# Improving a Nanobody Against an HNH Endonuclease Signature Motif Protein

The target is the HNH endonuclease signature motif containing protein from *Weissella paramesenteroides*, possibly a single domain of it.

Target sequence: MREYDRTQQGSLAYNHKMKEVYKDYNANVRDEDSTMFYASRRWRKLANSVRVSKGYVSDVSRKILSDTDTQVDHVVKRSLLPKSEWYDRDNLWLLSRAEHSIKTNVEKKMLRENRVDELKAMNEEDWQRILKNIMKNR

Starting nanobody sequence: QVQLQESGGGLVQPGGSLRLSCIASGRTSLILNMGWFRQVPGKERTFVSGIIVVIDFTYYVNSVKGRFTISRDRAKNTVYLQMNSLKPEDTAVYYCAAKLIRSREIYWGQGTQVTVSS

Structure prediction before any mutation:
Amino acid sequence: MREYDRTQQGSLAYNHKMKEVYKDYNANVRDEDSTMFYASRRWRKLANSVRVSKGYVSDVSRKILSDTDTQVDHVVKRSLLPKSEWYDRDNLWLLSRAEHSIKTNVEKKMLRENRVDELKAMNEEDWQRILKNIMKNR
Amino acid sequence: QVQLQESGGGLVQPGGSLRLSCIASGRTSLILNMGWFRQVPGKERTFVSGIIVVIDFTYYVNSVKGRFTISRDRAKNTVYLQMNSLKPEDTAVYYCAAKLIRSREIYWGQGTQVTVSS
């Protein structure tokens, strides 16, 4: 490791390290905020209502899911929306754990590519198409 | 909102190869899926291969697996179909297709003829 440069490169190494510290802090804070949200009584009641109204049927596979396999998901990722929209039933749907994992991975890739506007524009039918194709062909 | 232009069709002998190209223009950032379909006169258009562009996930109908490869040049907004080990039953008009975010319509190119014959 070549961190013995004590000039401009030393200043760059310090700045890079501080950016990594801030990045880790923001990730940890977001994880705690998400943990609090999904553990909240308001969310748990809403999510259970969605499961029941959908009969525990995946909105992608149309298969009946077990209690432990259900994930009530925000079609447009929650963190991209103002708090006033986090409980909007029109933005909630039911996925299996596998379907949810794939959607999360796609969302992460699009966010790394700064494609926030596209993510906000994607609707349920867009996600159904992507998830069905990936699940069918993997 | 997008336009698709195919090229690369032609006449080849059985066992031969062709590479189709599809250049996309317009609102290409809205493209969610791209792919290739083919049509024999008097029959419905059938799926050949597709790519989910955000993650470059590729998929194929069984009859072309191992012979055809779909790929993408992101910088050129171009999707390719490399067709190897061509058979007479691959003879068709090949269409490029694109599906955009929030659109129920499939956008089509003009088609390019592929003929595999002795």
């Amino acid at each position: 490791m070549r961190e013995y440069d004590r000039t401009q490169q030393g200043s760059l190494a310090y700045n890079h390290k501080m950016k990594e510290v801030y990045k880790d802090y923001n990730a940890n804070v977001r994880d705690e905020d998400s943990t609090m949200f999904y553990a909240s009584r308001r969310w748990r009641k809403l999510a259970n209502s969605v499961r029941v109204s959908k009969g525990y049927v995946s909105d992608v596979s149309r298969k009946i899911l077990s209690d432990t396999d259900t994930q009530v998901d925000h079609v447009v990722k929650r963190s991209l929306l103002p708090k006033s929209e986090w409980y909007d039933r029109d933005n909630l749907w039911l996925l299996s754990r596998a379907e949810h994992s794939i959607k999360t991975n796609v969302e992460k890739k699009m966010l790394r590519e700064n494609r926030v506007d596209e993510l906000k524009a994607m609707n349920e039918e867009d996600w159904q198409r992507i998830l069905k194709n990936i699940m069918k062909n993997r | 909102q997008v336009q698709l232009q195919e090229s690369g069709g032609g006449l080849v002998q059985p066992g031969g190869s062709l590479r189709l190209s599809c250049i996309a223009s317009g609102r290409t950032s809205l493209i969610l899926n791209m792919g290739w379909f083919r049509q024999v006169p008097g029959k419905e258009r059938t799926f050949v291969s597709g790519i989910i562009v955000v993650i470059d996930f590729t998929y194929y109908v069984n009859s072309v697996k191992g012979r055809f490869t779909i790929s993408r040049d992101r910088a050129k907004n171009t999707v390719y179909l490399q067709m190897n080990s061509l058979k007479p039953e691959d003879t068709a008009v090949y269409y490029c297709a694109a599906k955009l975010i929030r659109s129920r319509e499939i956008y089509w190119g003009q088609g390019t003829q592929v003929t595999v014959s002795s």

Every structure and every change in binding described here was computed, not measured in a laboratory. Residues are numbered sequentially along each chain, not by an antibody numbering scheme.

## 1. I55V

The first round replaced a CDR2 isoleucine of the binder with valine. The verdict on I55V was improved predicted binding, by a plain margin, and the edit was carried forward. In the starting design, I55 packed against V106 and I134, both in helices of the target. The shorter V55 kept V106 but lost I134. Both side chains are greasy and suit a greasy neighbour such as V106, but losing a contact does not explain a gain, so the reason remains open.

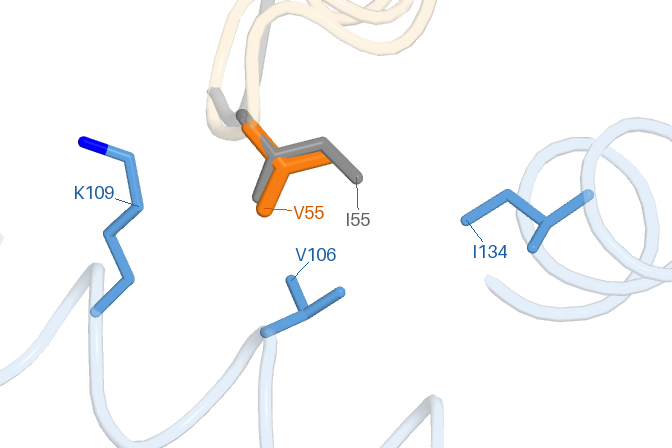
Close-up of I55V, with the old side chain in gray, the new one in orange and target residues V106, K109 and I134 in blue. Here and below, any dashes link polar atoms that lie close in one sampled model; the description keeps to bonds found in a majority of the models.

## 2. V55R

The second round changed the same CDR2 position, now valine, to arginine. The predicted consequence of V55R was severely weakened binding, so the best design so far stayed as it was. V55 had packed on the target's V106. With R55, the modelling no longer gave a binding arrangement that could be trusted, so no new contacts can be described. A likely reason is that a long, positively charged side chain is a poor replacement for a small greasy one beside V106.

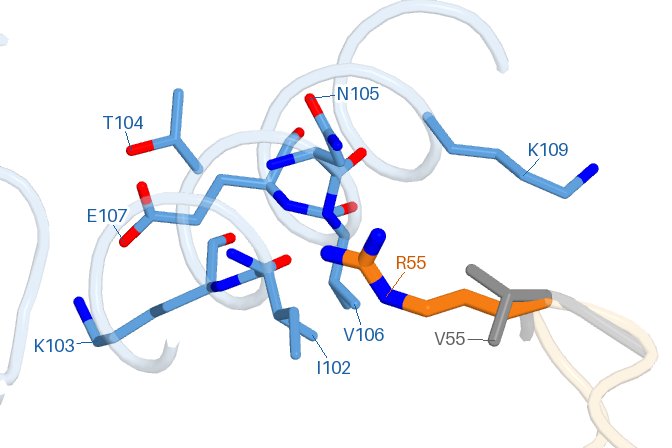
Close-up of V55R, laid onto the earlier design's pose, with target residues I102, K103, T104, N105, V106, E107 and K109.

## 3. N33E

This round exchanged a CDR1 asparagine for glutamate. The mutant N33E was classed as affinity-enhancing by prediction, with a plain improvement, and it became part of the best design so far. N33 had hydrogen-bonded to the target's R129 and packed against it. E33 still packed on R129 and now hydrogen-bonded to N133, on the same face of the target. The probable benefit is charge: glutamate is negative and R129 positive, whereas asparagine is neutral.

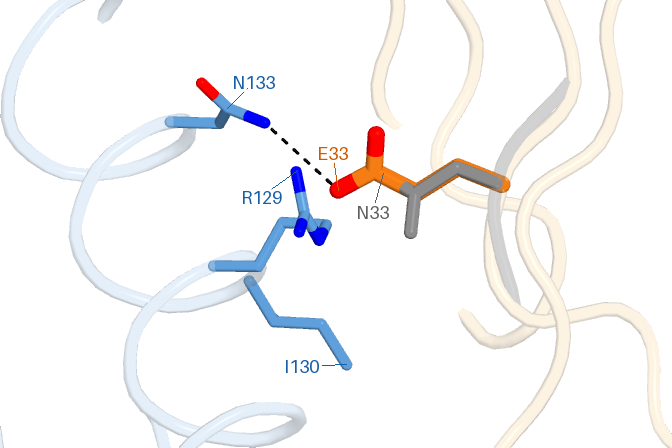
Close-up of N33E, with target residues R129, I130 and N133.

## 4. V54L

Here a CDR2 valine became leucine. The expected effect of V54L on affinity was close to none, and the edit was not kept. V54 had packed on the target's V106 and M110, while its backbone hydrogen-bonded to K109. L54 held both packing contacts and reached M122 as well, but the backbone hydrogen bond was gone. Elsewhere, the binder's K99 no longer sat close to the like-charged R129. The extra greasy contact may roughly have paid for the lost hydrogen bond.

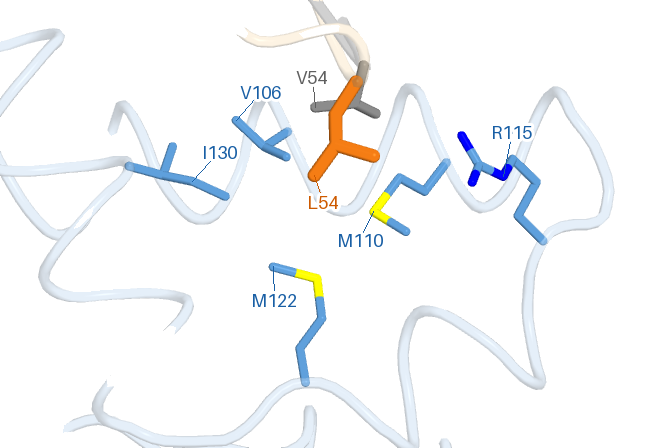
Close-up of V54L, with target residues V106, M110, R115, M122 and I130.

## 5. I106D

This round put aspartate in place of an isoleucine late in CDR3. The verdict on I106D was plainly improved predicted binding, and the edit was carried forward. I106 had made no steady contact with the target. D106 formed a salt bridge with R129, the same arginine that E33 faces. In this model E33 no longer packed on R129, and K99 was no longer close to it. The likely gain is the pairing of opposite charges where the isoleucine had contributed nothing visible.

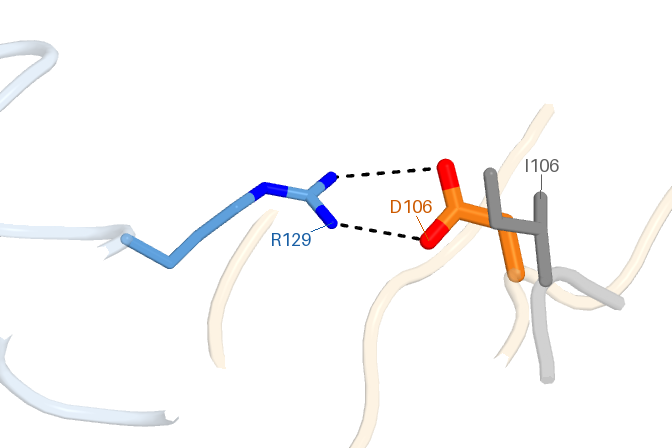
Close-up of I106D, with target residue R129.

## 6. S29N

A CDR1 serine was changed to asparagine. The predicted consequence of S29N was essentially preserved binding, and the best design so far was left unchanged. The backbone of residue 29 hydrogen-bonded to R115, in a target loop, both before and after. N29 added a hydrogen bond to E118. That extra polar contact brought no clear benefit, perhaps because it only replaced contacts with water.

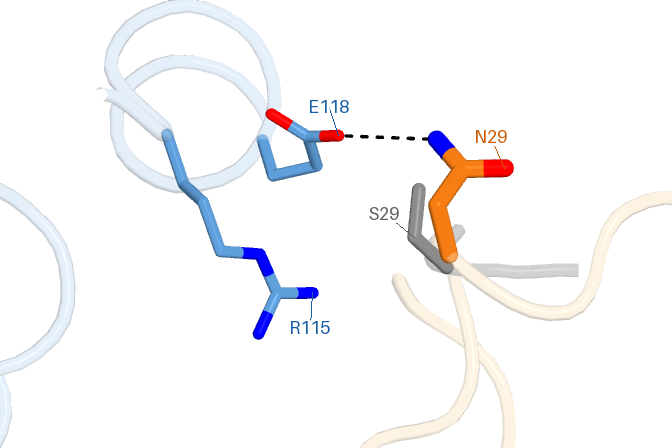
Close-up of S29N, with target residues R115 and E118.

## 7. L30R

The next CDR1 position went from leucine to arginine. The mutant L30R was classed as affinity-neutral by prediction, and it was not adopted. L30 had only grazed the target's E118, and R30 made an equally slight contact with A121. The neighbouring S29 gained a hydrogen bond to E118. Since residue 30 touches so little of the target in either form, even a large change in its character could plausibly pass without much effect.

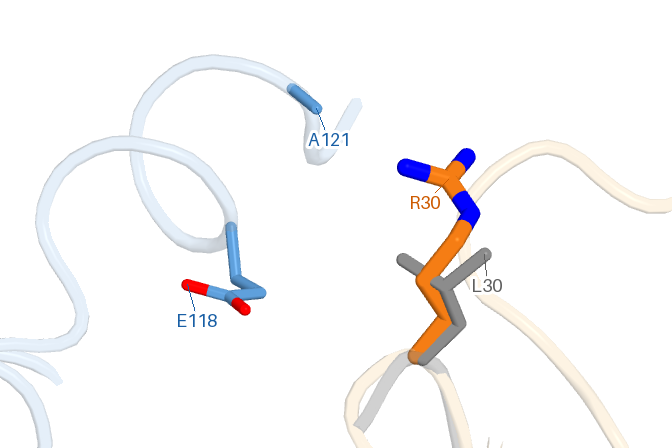
Close-up of L30R, with target residues E118 and A121.

## 8. F57M

This round replaced a CDR2 phenylalanine with methionine. The expected effect of F57M on affinity was detrimental, to a plain degree, so F57 was retained. Both side chains packed on the target's I134, N137 and R138. Around them, S29 gained a hydrogen bond to E118, E33 packed on I130, and I52 packed on N133. The contacts therefore show no obvious loss. What did change is that a flat, rigid aromatic ring gave way to a flexible chain, which may pack less well.

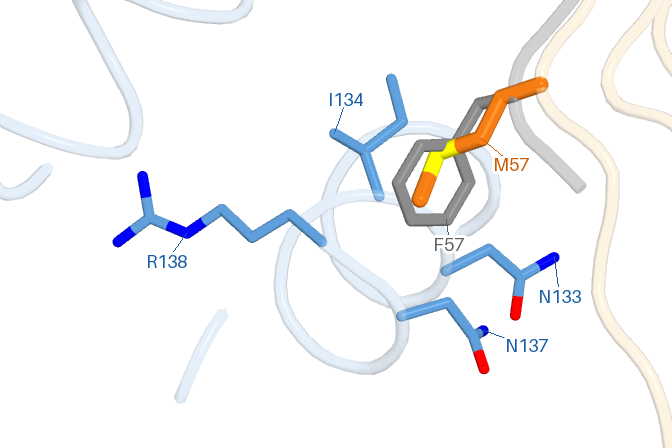
Close-up of F57M, with target residues N133, I134, N137 and R138.

## 9. Y59Q

Another CDR2 residue, a tyrosine, became glutamine. The verdict on Y59Q was greatly reduced predicted binding, and the best design so far stood. Y59 had packed on N133 and N137 and hydrogen-bonded to N133. Q59 still packed on both, but its hydrogen bond went to N137. Farther away, F57 lost R138, and two salt bridges disappeared: K99 with D126, and D106 with R129. Loss of the aromatic ring may be the root of this, though the distant changes could also contribute.

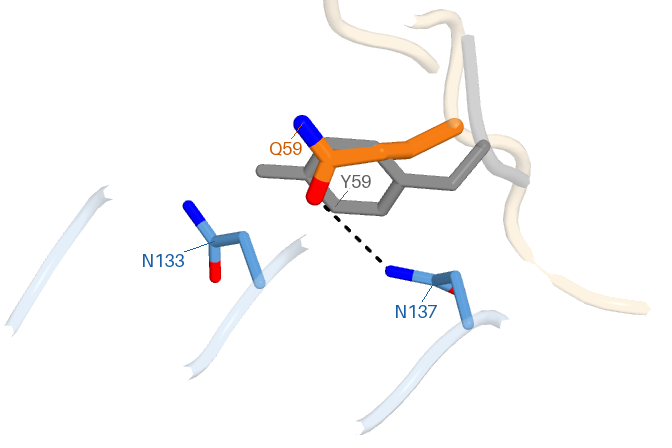
Close-up of Y59Q, with target residues N133 and N137.

## 10. I52Y

A CDR2 isoleucine was exchanged for tyrosine. The predicted consequence of I52Y was severely weakened binding, and the edit was set aside. I52 had packed on the target's I130 and I134. Y52 kept both, added packing on N133 and hydrogen-bonded to it. The neighbours fared less well: E33 lost its hydrogen bond to N133, Y59 its packing there, and V54 its packing on V106. S29 gained a hydrogen bond to E118, while K99 came close to the like-charged R129. The larger side chain probably crowded out contacts that were already working.

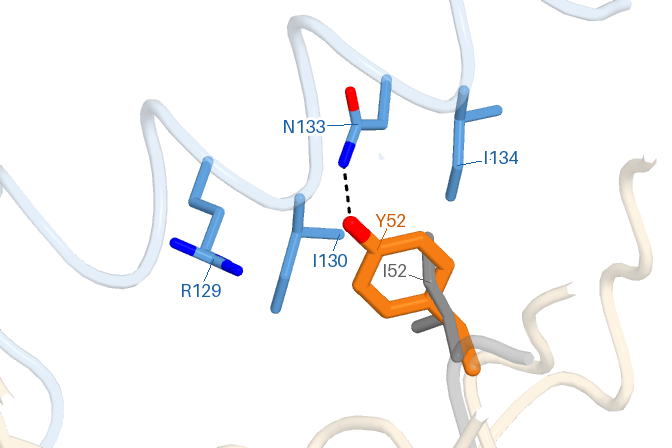
Close-up of I52Y, with target residues R129, I130, N133 and I134.

## 11. R102I

This round turned a CDR3 arginine into isoleucine. The mutant R102I was classed as strongly affinity-reducing by prediction, and R102 was kept. The side chain of R102 had hydrogen-bonded to the backbone of the target's A121, while its own backbone hydrogen-bonded to D126. I102 made no steady contact, and the whole binder shifted on the target. R104 then picked up N123 and D126, but the K99–D126 and D106–R129 salt bridges were lost, as was F57's packing on R138. Isoleucine's side chain cannot hydrogen-bond, which probably explains at least the loss at A121.

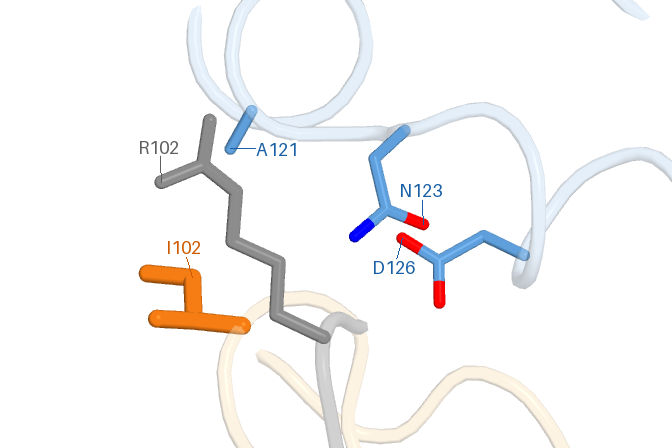
Close-up of R102I, with target residues A121, N123 and D126.

## 12. I52N

Position 52 in CDR2 was changed again, this time from isoleucine to asparagine. The expected effect of I52N on affinity was strongly detrimental, and the isoleucine remained. I52 packs on I130 and I134, two greasy residues in the target's helices. With N52, the prediction settled on no dependable arrangement, so its contacts are unknown. A polar side chain is likely to be a poor partner for that greasy pair.

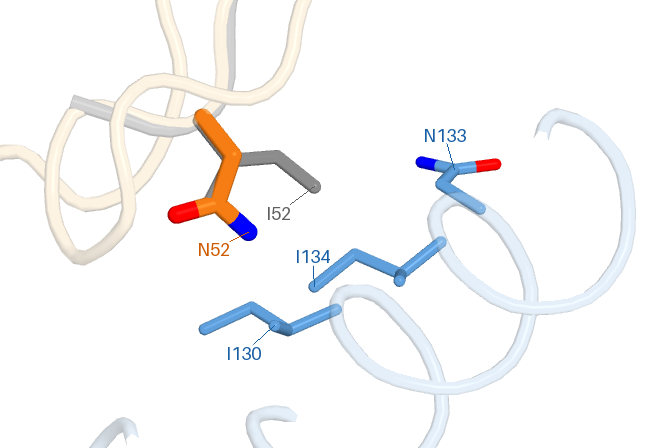
Close-up of I52N, laid onto the earlier design's pose, with target residues I130, N133 and I134.

## 13. S29H

The CDR1 serine at position 29 was replaced with histidine. The verdict on S29H was practically unchanged predicted binding, and the best design so far carried on without it. The backbone hydrogen bond to R115 survived, and H29 also packed on E118. Meanwhile V54 lost its packing on V106. The small gain and small loss may have offset each other.

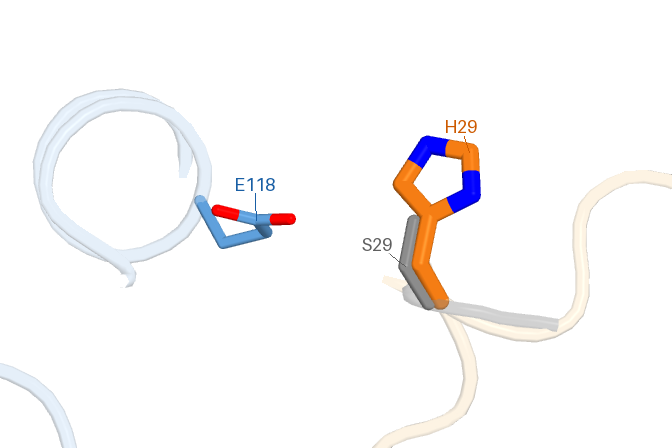
Close-up of S29H, with target residue E118.

## 14. V55I

This round returned position 55 in CDR2 from valine to isoleucine. The predicted consequence of V55I was preserved binding, with no clear difference, so valine stayed. Both side chains packed on V106. The two are similar in size and greasiness, which fits a neutral result. The advantage valine showed in the starting design was therefore not evident in this later one.

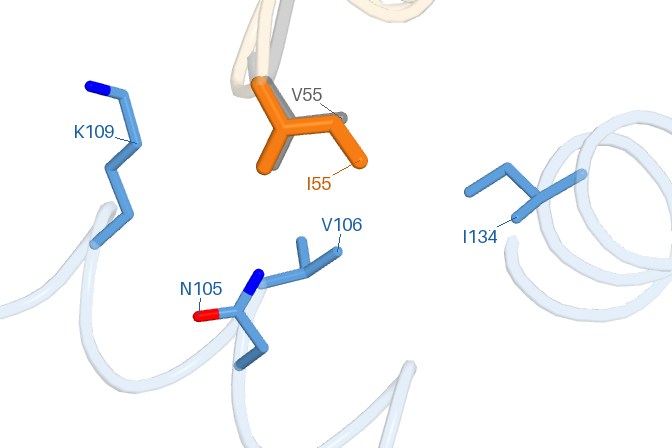
Close-up of V55I, with target residues N105, V106, K109 and I134.

## 15. Y59F

The CDR2 tyrosine at position 59 was changed to phenylalanine. The mutant Y59F was classed as affinity-neutral by prediction, and it was not carried forward. F59 kept the packing on N133 and N137 but lost the hydrogen bond to N133, because phenylalanine lacks tyrosine's hydroxyl group. Set beside Y59Q, this suggests that the aromatic ring matters more here than the hydroxyl.

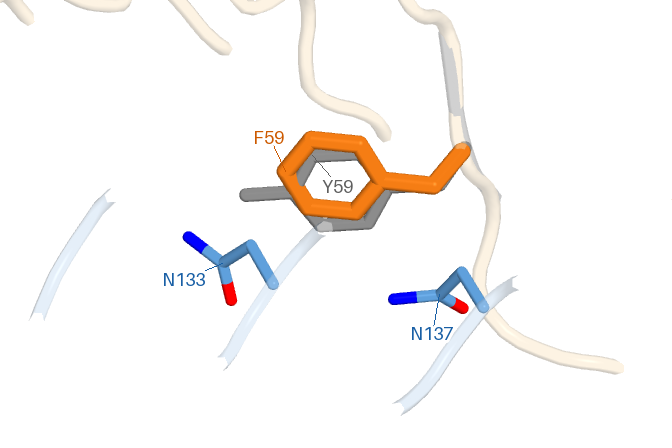
Close-up of Y59F, with target residues N133 and N137.

## 16. I31M

A CDR1 isoleucine became methionine. The expected effect of I31M on affinity was detrimental, to a plain degree, and the edit was dropped. Residue 31 only skimmed the target's R115 in either form. The differences lay around it: S29 lost its backbone hydrogen bond to R115, V54 its packing on V106, and F57 its packing on R138, while V55 gained packing on K109. The more flexible methionine may have disturbed the loop, but its own contacts do not settle the matter.

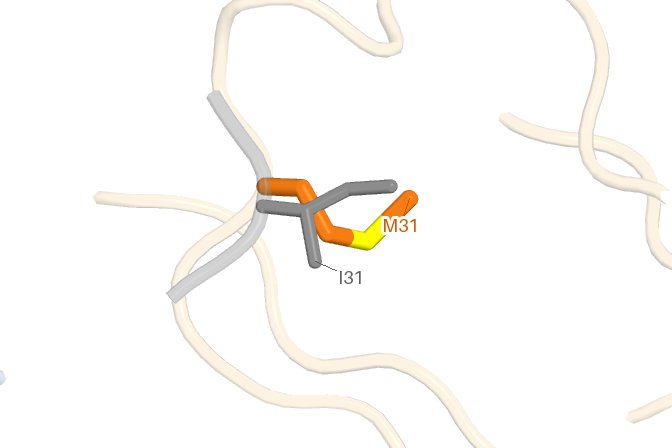
Close-up of I31M, where no target residue lies near enough to be drawn.

## 17. I52R

Position 52 in CDR2 was changed from isoleucine to arginine. The verdict on I52R was greatly reduced predicted binding, and the best design so far was unchanged. I52's packing on I130 and I134 was replaced by no arrangement the modelling could support. Arginine's positive charge probably sits badly against those two greasy side chains.

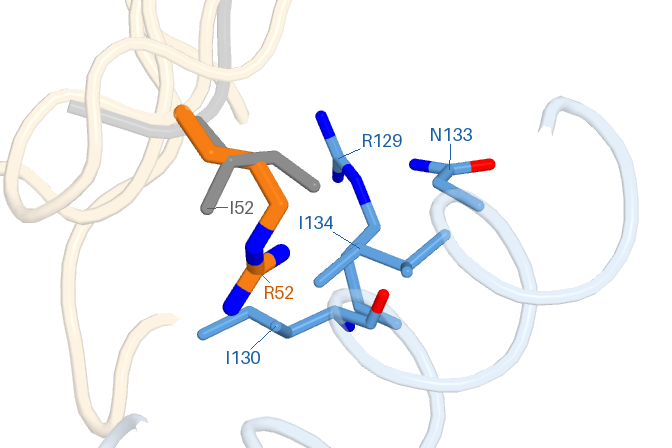
Close-up of I52R, laid onto the earlier design's pose, with target residues R129, I130, N133 and I134.

## The best design

The overall best design carries I55V + N33E + I106D, and its predicted binding is far better than that of the starting nanobody.

Final nanobody sequence: QVQLQESGGGLVQPGGSLRLSCIASGRTSLILEMGWFRQVPGKERTFVSGIIVVVDFTYYVNSVKGRFTISRDRAKNTVYLQMNSLKPEDTAVYYCAAKLIRSREDYWGQGTQVTVSS

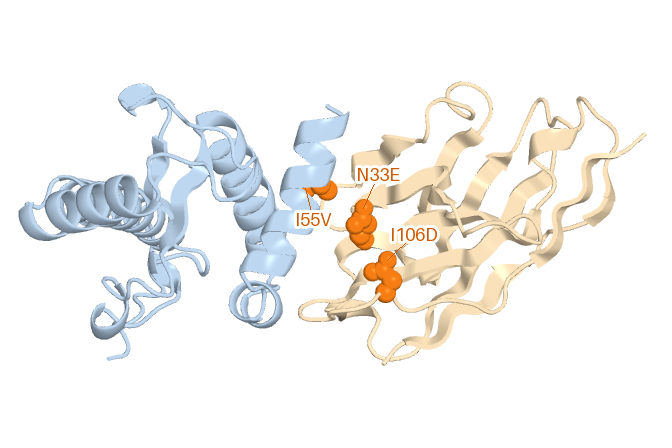
The whole final complex, with the target in pale blue, the binder in pale orange and the side chains that differ from the start shown as orange spheres.

## What this target wants from a binder

The predictions favor a greasy, well-fitted CDR2 against the target's helices. Position 52 carries much of this: isoleucine suits I130 and I134, while tyrosine, asparagine and arginine were all strongly disfavored. Position 55 accepts valine or isoleucine beside V106 but not arginine, and position 54 accepts valine or leucine. Aromatic rings are favored at 57 and 59. Phenylalanine outdid methionine at 57, and at 59 tyrosine and phenylalanine were equivalent while glutamine was poor.

Around R129, the predictions favor negative charge. Glutamate at 33 and aspartate at 106 each helped when added alone, and in the final model both form salt bridges with that arginine. In CDR3, R102 is worth keeping for its hydrogen bond to the backbone of A121, although the shifted pose in its one trial blurs the cause. K99 pairs with D126 in the final model, but it was never varied.

Positions 29 and 30 at the edge of CDR1 tolerate change without clear reward. Position 31 favored isoleucine over methionine for reasons the contacts leave unclear. Above all, the predictions advise against placing polar, charged or oversized side chains at position 52, and against judging an edit by its new contacts alone: I52Y gained several and still fared badly.